Scientist: How can a small helical binder cover a largely nonpolar surface while accommodating the polar side chains and backbone around it? The target is a glyoxalase from Nevskiales.

Target sequence: MQTKQAQPGSFGPVRQLGYVVEDLDAAVDAWTRQLGVGPWLLIRNIPLHSVYLGQPSTPLIDIALSYRGDLQIELIQQRNDAASPYRDAAHPGLHHMAFVCDDIEADLRKAQAQGLRVVCDIRMPAGGRYVYLQSPELGPQVYVEFLENTAQMRDMIAQGVAASAAWDGGGEPAVIDFAAMAGG

Starting minibinder: GLIELLIRTKKRMNKEAIKELKKLKSEERKAYFLRVFLNMLEYKLEDVYREYEERERRRGGRGRRR

Computed backbone of the complex, before any changes:
């Protein structure tokens, strides 16, 4: 299948694997016990302000983050019915592979020229831009994610990798709960 | 108003973060938690600001009908 010139090494190495799960705490426990991945940081009740398939949407998600070597493992449970690439996943499990982009605009132009289409665009204050893409040729269950490589992203990854490298196998997940900090 | 709301939000988030930090035994976990917490604090404050401005826009629209 060689209808176009391939561009080896496009977008660099895969830096994250993302999973959609139905029960985040159970999934964290299973990944910890069965795969030895840890320690975990949970962030609960995040309203993701996004444009999904051309329409504004705010999925409410819980996530858990940890690392195996340099690879981030992200587990995602959506809590509301808002339109999203997580809700529209065909079934639980592996959802996306992510690339960290030094110049996300250039990488988006390249990906689109190569046949990928943007399906979800998420803007993080100070944390940059997160974009999901799909392609008919890769199939409807394959999501590709571009994560903008801000200083905050670099620091988070470096420190998360270090935390997992130093982990002794014990301790409970740490928790940041976005709803416990509701204003007013 | 907005400034008071932002101050209260930040104060509450910092209090919860201190509770979590006290549970963590390794410096690497503390550093990672702090980095992520600071990113999430920025996001939360922007979310609060967005909601406040949306509410004021709705009030301003109603006031124009006098």
């Amino acid at each position: 299948m060689q209808t176009k010139q391939a561009q080896p090494g496009s977008f660099g190495p895969v830096r994250q694997l993302g999973y959609v799960v139905e029960d985040l705490d159970a999934a964290v426990d299973a990944w910890t016990r069965q795969l030895g991945v840890g320690p975990w940081l949970l962030i609960r009740n995040i309203p993701l302000h996004s444009v999904y398939l051309g329409q504004p949407s705010t999925p409410l998600i819980d996530i858990a983050l940890s690392y195996r070597g340099d690879l981030q493992i992200e587990l995602i449970q959506q809590r509301n019915d808002a339109a999203s690439p997580y809700r529209d996943a065909a079934h639980p499990g592996l959802h996306h592979m992510a690339f960290v982009c030094d110049d996300i605009e250039a990488d988006l132009r390249k990906a689109q020229a190569q046949g990928l289409r943007v399906v979800c665009d998420i803007r993080m204050p100070a944390g940059g831009r997160y974009v999901y893409l799909q392609s008919p040729e890769l199939g409807p269950q394959v999501y590709v994610e571009f994560l903008e490589n801000t200083a905050q992203m670099r620091d988070m990854i470096a420190q998360g990798v270090a935390a997992s490298a130093a982990w002794d196998g014990g301790g409970e997940p740490a928790v940041i709960d976005f709803a416990a900090m509701a204003g007013g | 108003g907005l400034i008071e709301l932002l101050i209260r939000t930040k104060k509450r988030m910092n209090k919860e973060a201190i509770k979590e930090l006290k549970k963590l035994k390794s410096e690497e976990r503390k550093a990672y938690f702090l980095r992520v917490f600071l990113n999430m604090l920025e996001y939360k404050l922007e979310d609060v600001y967005r909601e406040y401005e949306e509410r004021e826009r709705r009030r301003g629209g109603r006031g124009r009908r006098r």

Colleague: The binder lays its second helix across the target's strands and helices, with its first helix alongside. All structures and binding effects here are model predictions, untested by any assay. Mutations are always in the binder, and each trial is compared with the template, the best design so far.

Scientist: Take Y32F+N39D. Tyr32 sits among the target's Leu41, Tyr67, Met156, Gln159, Gly160 and Ala163, while Asn39 meets its Gln152.

Colleague: Predicted affinity increases, and this becomes the template. Phe32 keeps those neighbors except Ala163, and Asp39 stays against Gln152. A ring without a hydroxyl may suit this mostly nonpolar pocket, though either mutation could be responsible.

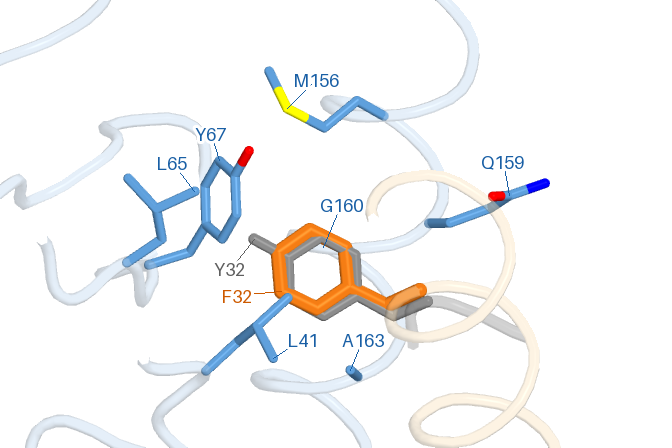
Y32F near the target's Leu41, Tyr67 and Met156, with the old side chain gray, the new one orange and target residues blue. In every panel, a dashed line is a polar contact in that particular model; a bond that most other predictions lack is treated as absent in the text.

Scientist: What about F32L+F33A? Phe32 occupies that pocket, and Phe33 covers the target's Leu41, Ala174 and Ile176.

Colleague: The modelled interaction gets much weaker. The binder shifts, and both replacements only graze the target. Shrinking both rings probably removes too much nonpolar contact.

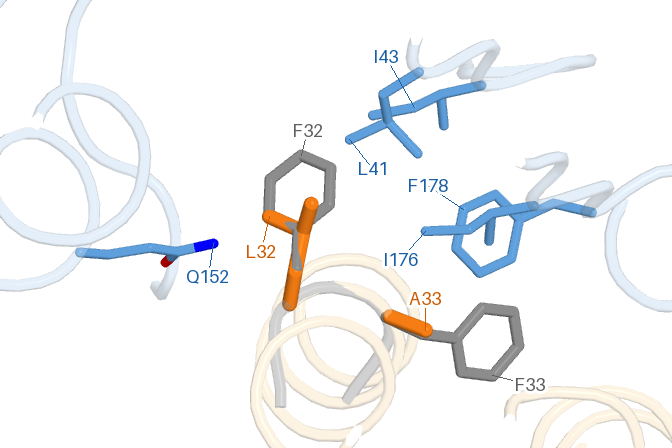
F32L+F33A near the target's Leu41 and Ile176, with the old binder overlaid on the new pose.

Scientist: And E20R+E42K+R50K? Glu20, in the first helix, hydrogen-bonds to the target's Val175 backbone. In the second, Glu42 touches the target's Ala126 and Arg50 hydrogen-bonds to its His49.

Colleague: Predicted affinity is far lower, and the binder has no reliable placement. Reversing two charges may contribute, but there are no trustworthy contacts to check.

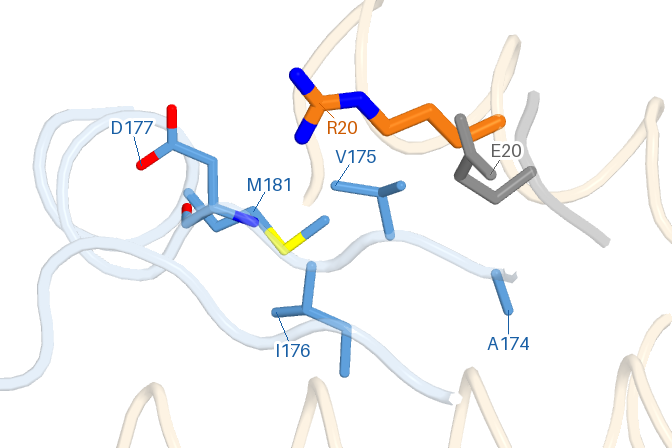
E20R near the target's Val175 and Asp177.

Scientist: In F37W+E42N, the original side chains rest against the target's Ile176 and Ala126, respectively. What happens?

Colleague: The pair is predicted to be strongly deleterious. The binder sits differently, with Trp37 brushing the target's Phe178 and Met181 and Asn42 lacking a steady partner. The larger ring may not fit the original arrangement.

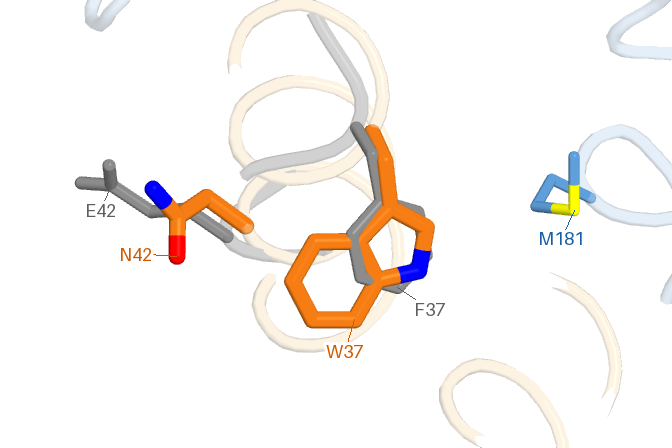
F37W+E42N with the target's Met181, the old binder overlaid on the new pose.

Scientist: R29M+F32S+F33Y changes both phenylalanines beside the target's Leu41, plus Arg29, which touches its Pro39 and hydrogen-bonds to its Glu172 backbone.

Colleague: Predicted affinity is about the same, so the template stays. Ser32 reaches only the target's Gln159. However, Met29 meets Pro39 and Ala163, and Tyr33 keeps the old ring's contacts while hydrogen-bonding to the Val175 backbone. These gains may offset the vacated pocket.

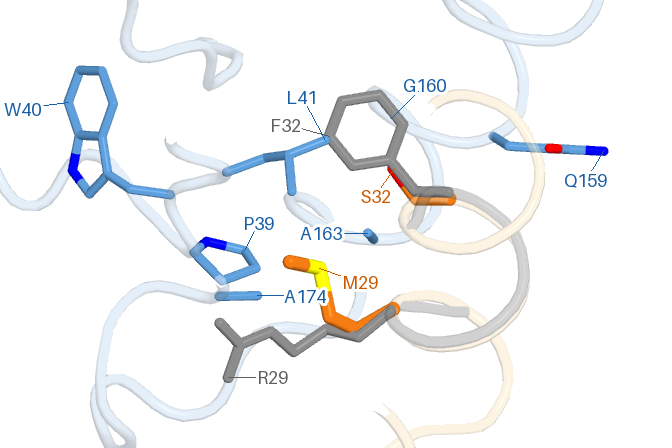
F32S and R29M near the target's Pro39, Gln159 and Ala163.

Scientist: How about L5T+E28W+R35V? Leu5 touches the target's Gly183, Glu28 its Ala162, Ala163 and Ala166, and Arg35 its Asp155 and Met156.

Colleague: Predicted affinity decreases sharply, and no dependable pose emerges. Tryptophan might crowd the target helix, or valine might be too short to replace arginine, but the cause is unresolved.

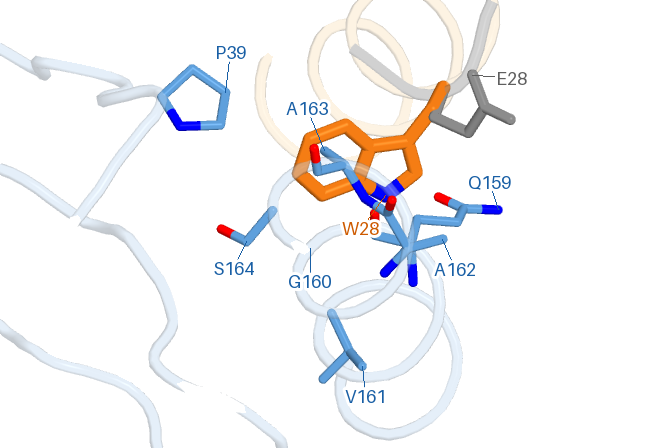
E28W near the target's Ala162 and Ala163, with the variant overlaid on the earlier pose.

Scientist: Next is R29Q+M40I+E46D. Arg29 has its contacts with the target's Pro39 and Glu172, Met40 lies against the target's Ile43, Ile176 and Phe178, and Glu46 skims its Pro125.

Colleague: The modelled interaction gets stronger, and all three enter the template. Gln29 keeps Pro39 without the backbone bond, Ile40 keeps both isoleucines, and Asp46 settles against Pro125. The binder's Arg12, Tyr43 and Asp47 also gain contacts. Shorter side chains may seat the helix better, though no single mutation can be credited.

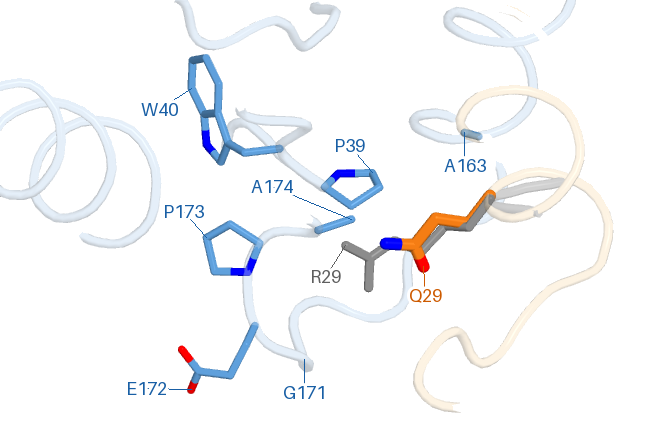
R29Q near the target's Pro39 and Glu172.

Scientist: What of R12A+L24I? Arg12 lies against the target's Met181 and hydrogen-bonds to its backbone. Leu24, in a loop, grazes the target's Ala174.

Colleague: The pair is predicted to be neutral and is not kept. Ala12 touches Met181 and Ala182, while Ile24 remains marginal. Arginine's hydrogen bond appears dispensable here.

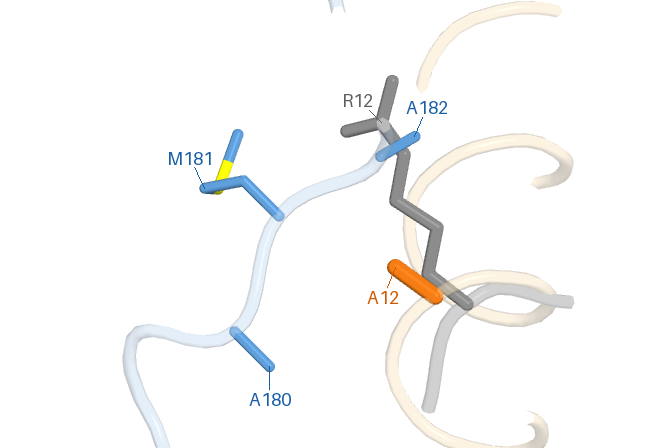
R12A beside the target's Ala180, Met181 and Ala182.

Scientist: Then K15A+L24I+D47Y? Lys15 has no steady partner, Leu24 skims the target's Ala174, and Asp47 hydrogen-bonds to its His49 and touches its Phe178.

Colleague: Predicted affinity hardly moves, so the template stands. Ala15 and Ile24 add no contact. Tyr47 lies against the target's Pro47, His49 and Phe178, perhaps trading the hydrogen bond for comparably useful packing.

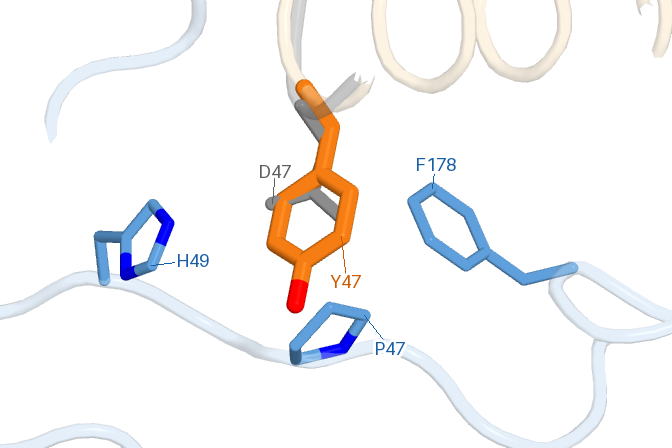
D47Y beside the target's Pro47, His49 and Phe178.

Scientist: E20R+E42N replaces the glutamates that meet the target's Val175 backbone and Ala126. How does it fare?

Colleague: Predicted affinity is lower. Arg20 touches Val175 without hydrogen-bonding, Asn42 only brushes Ala126, and the binder's Tyr43 loses its bond to the target's His49 backbone. Glutamate can accept a hydrogen bond from a backbone NH and arginine cannot, which may explain part of the loss.

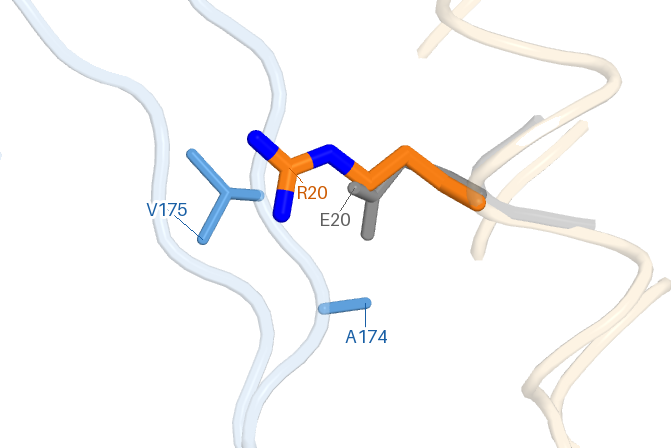
E20R beside the target's Ala174 and Val175.

Scientist: And R12Y+A31V, where Arg12 bonds to the target's Met181 backbone and Ala31 touches its Gln159?

Colleague: The modelled interaction gets weaker. Tyr12 just reaches the target's Ala182, while Val31 keeps Gln159. New polar contacts form elsewhere, but the binder's Phe32 loses the target's Met156, and its Ile40 loses Ile176. Since alanine is tolerated at 12, disturbed packing seems a likelier cause than the missing arginine.

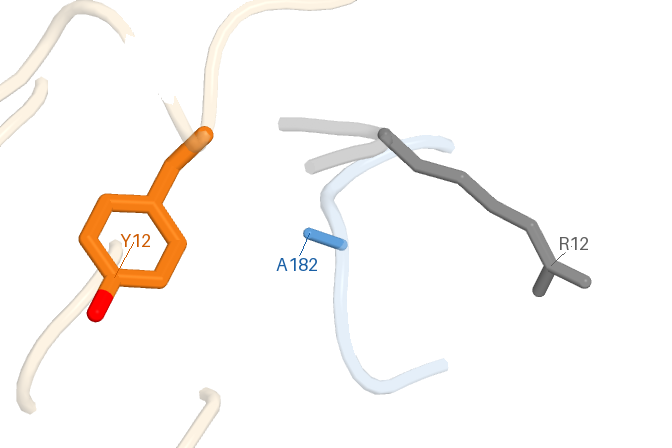
R12Y near the target's Ala182, with the old binder overlaid on the new pose.

Scientist: Consider K11E+D47Y. Lys11 makes no lasting target contact, and Asp47 meets the target's His49 and Phe178.

Colleague: Predicted affinity is essentially unchanged, and neither is kept. Glu11 also lacks a partner, probably making its charge unimportant. Tyr47 touches the target's Pro47 and Phe178, while the binder's Tyr43 loses hold of His49.

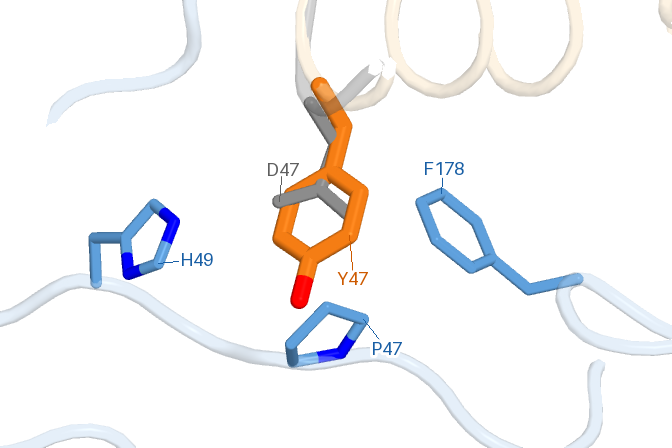
D47Y with the target's Pro47, His49 and Phe178.

Scientist: What about E16H+E42A+D47Y? Glu16 has no regular partner, Glu42 touches the target's Ala126, and Asp47 bonds to its His49.

Colleague: This is predicted to be neutral, leaving the template in place. His16 hydrogen-bonds to the target's Val175 and Asp177 backbone, Ala42 loses Ala126, and Tyr47 meets Pro47, His49 and Phe178. Gains and losses may cancel.

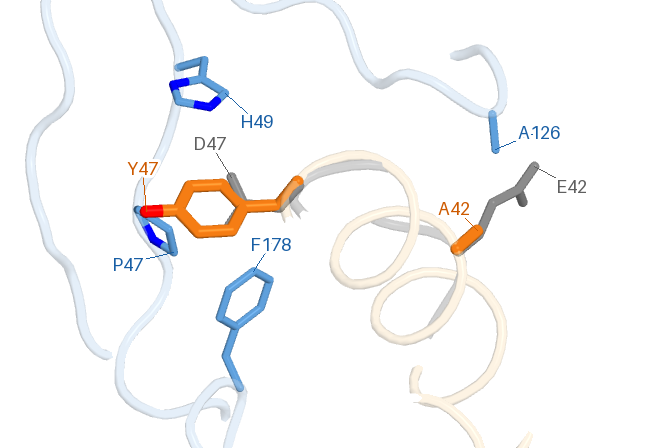
D47Y and E42A near the target's His49, Ala126 and Phe178.

Scientist: In M13I+F32H, Met13 rests on the target's Met181, and Phe32 sits between its Leu41, Tyr67 and Met156. What follows?

Colleague: Predicted affinity decreases greatly. Ile13 keeps Met181, and His32 keeps the pocket contacts and even hydrogen-bonds to Tyr67, so contacts alone explain little. Burying a polar ring may cost more than that bond repays, whereas the short serine largely stays outside. Ile13 could also contribute.

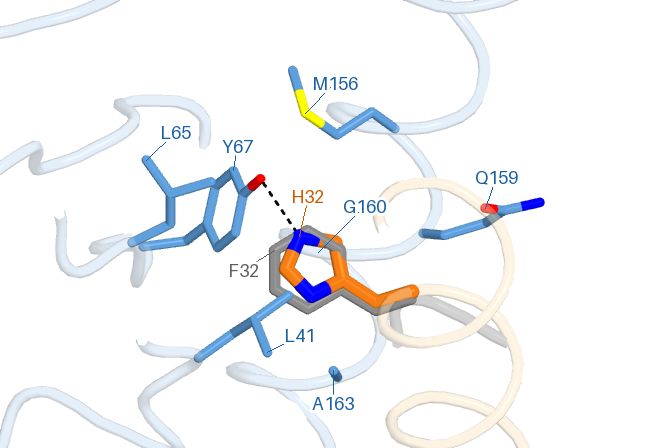
F32H among the target's Leu41, Tyr67 and Met156.

Scientist: And R12S+F32V+F33A? That changes the arginine at the target's Met181 and both rings flanking its Leu41.

Colleague: The modelled interaction gets far weaker. Ser12 has no steady contact, Val32 retains only the target's Leu41 and Met156, and Ala33 makes glancing contacts. The binder shifts, and its Glu20 loses the backbone bond. As with F32L+F33A, removing both rings probably unseats the helix.

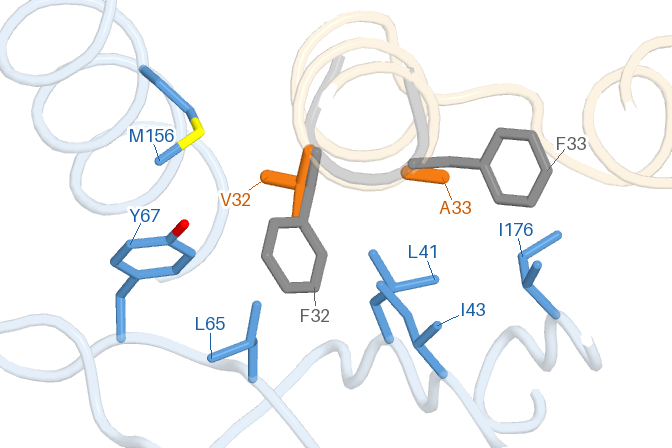
F32V+F33A near the target's Leu41, Met156 and Ile176, with the old binder overlaid on the new pose.

Scientist: Which design is best overall?

Colleague: The one carrying R29Q+Y32F+N39D+M40I+E46D. Its predicted affinity is far higher than the starting design's, and its interface is modelled with confidence.

Final sequence: GLIELLIRTKKRMNKEAIKELKKLKSEEQKAFFLRVFLDILEYKLDDVYREYEERERRRGGRGRRR

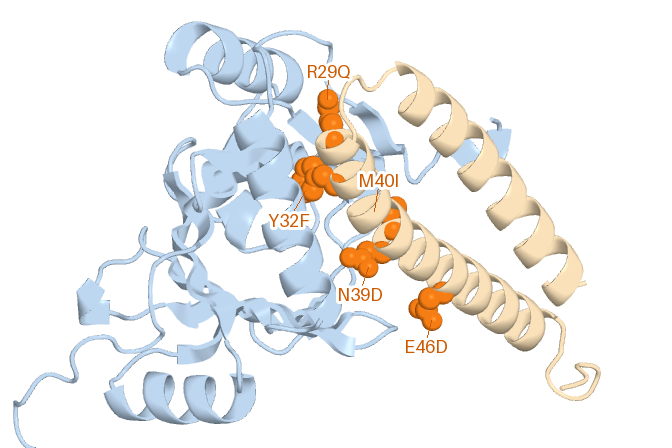
The final complex, with the target pale blue, the binder pale orange and side chains that differ from the start as orange spheres.

Scientist: So what does this target want from a binder?

Colleague: The predictions favor a nonpolar face on the second helix: Phe32, an aromatic ring at 33, and Val36, Phe37 and Ile40, together covering the target's Leu41, Ile43, Met156 and Ile176. Further along, the binder's Tyr43, never varied, spans the target's loops around His49, Pro125 and Phe178.

Around that core, they favor a hydrogen-bond acceptor such as glutamate at binder position 20, with Gln29, Asp39 and Asp46 accompanying the gains. Position 47 accepts aspartate or tyrosine, and positions 11, 15 and 24 tolerate the changes tried.

They disfavor shrinking 32 and 33 together. Histidine at 32, arginine at 20 and tryptophan at 28 or 37 also look risky, although each appears only alongside other mutations.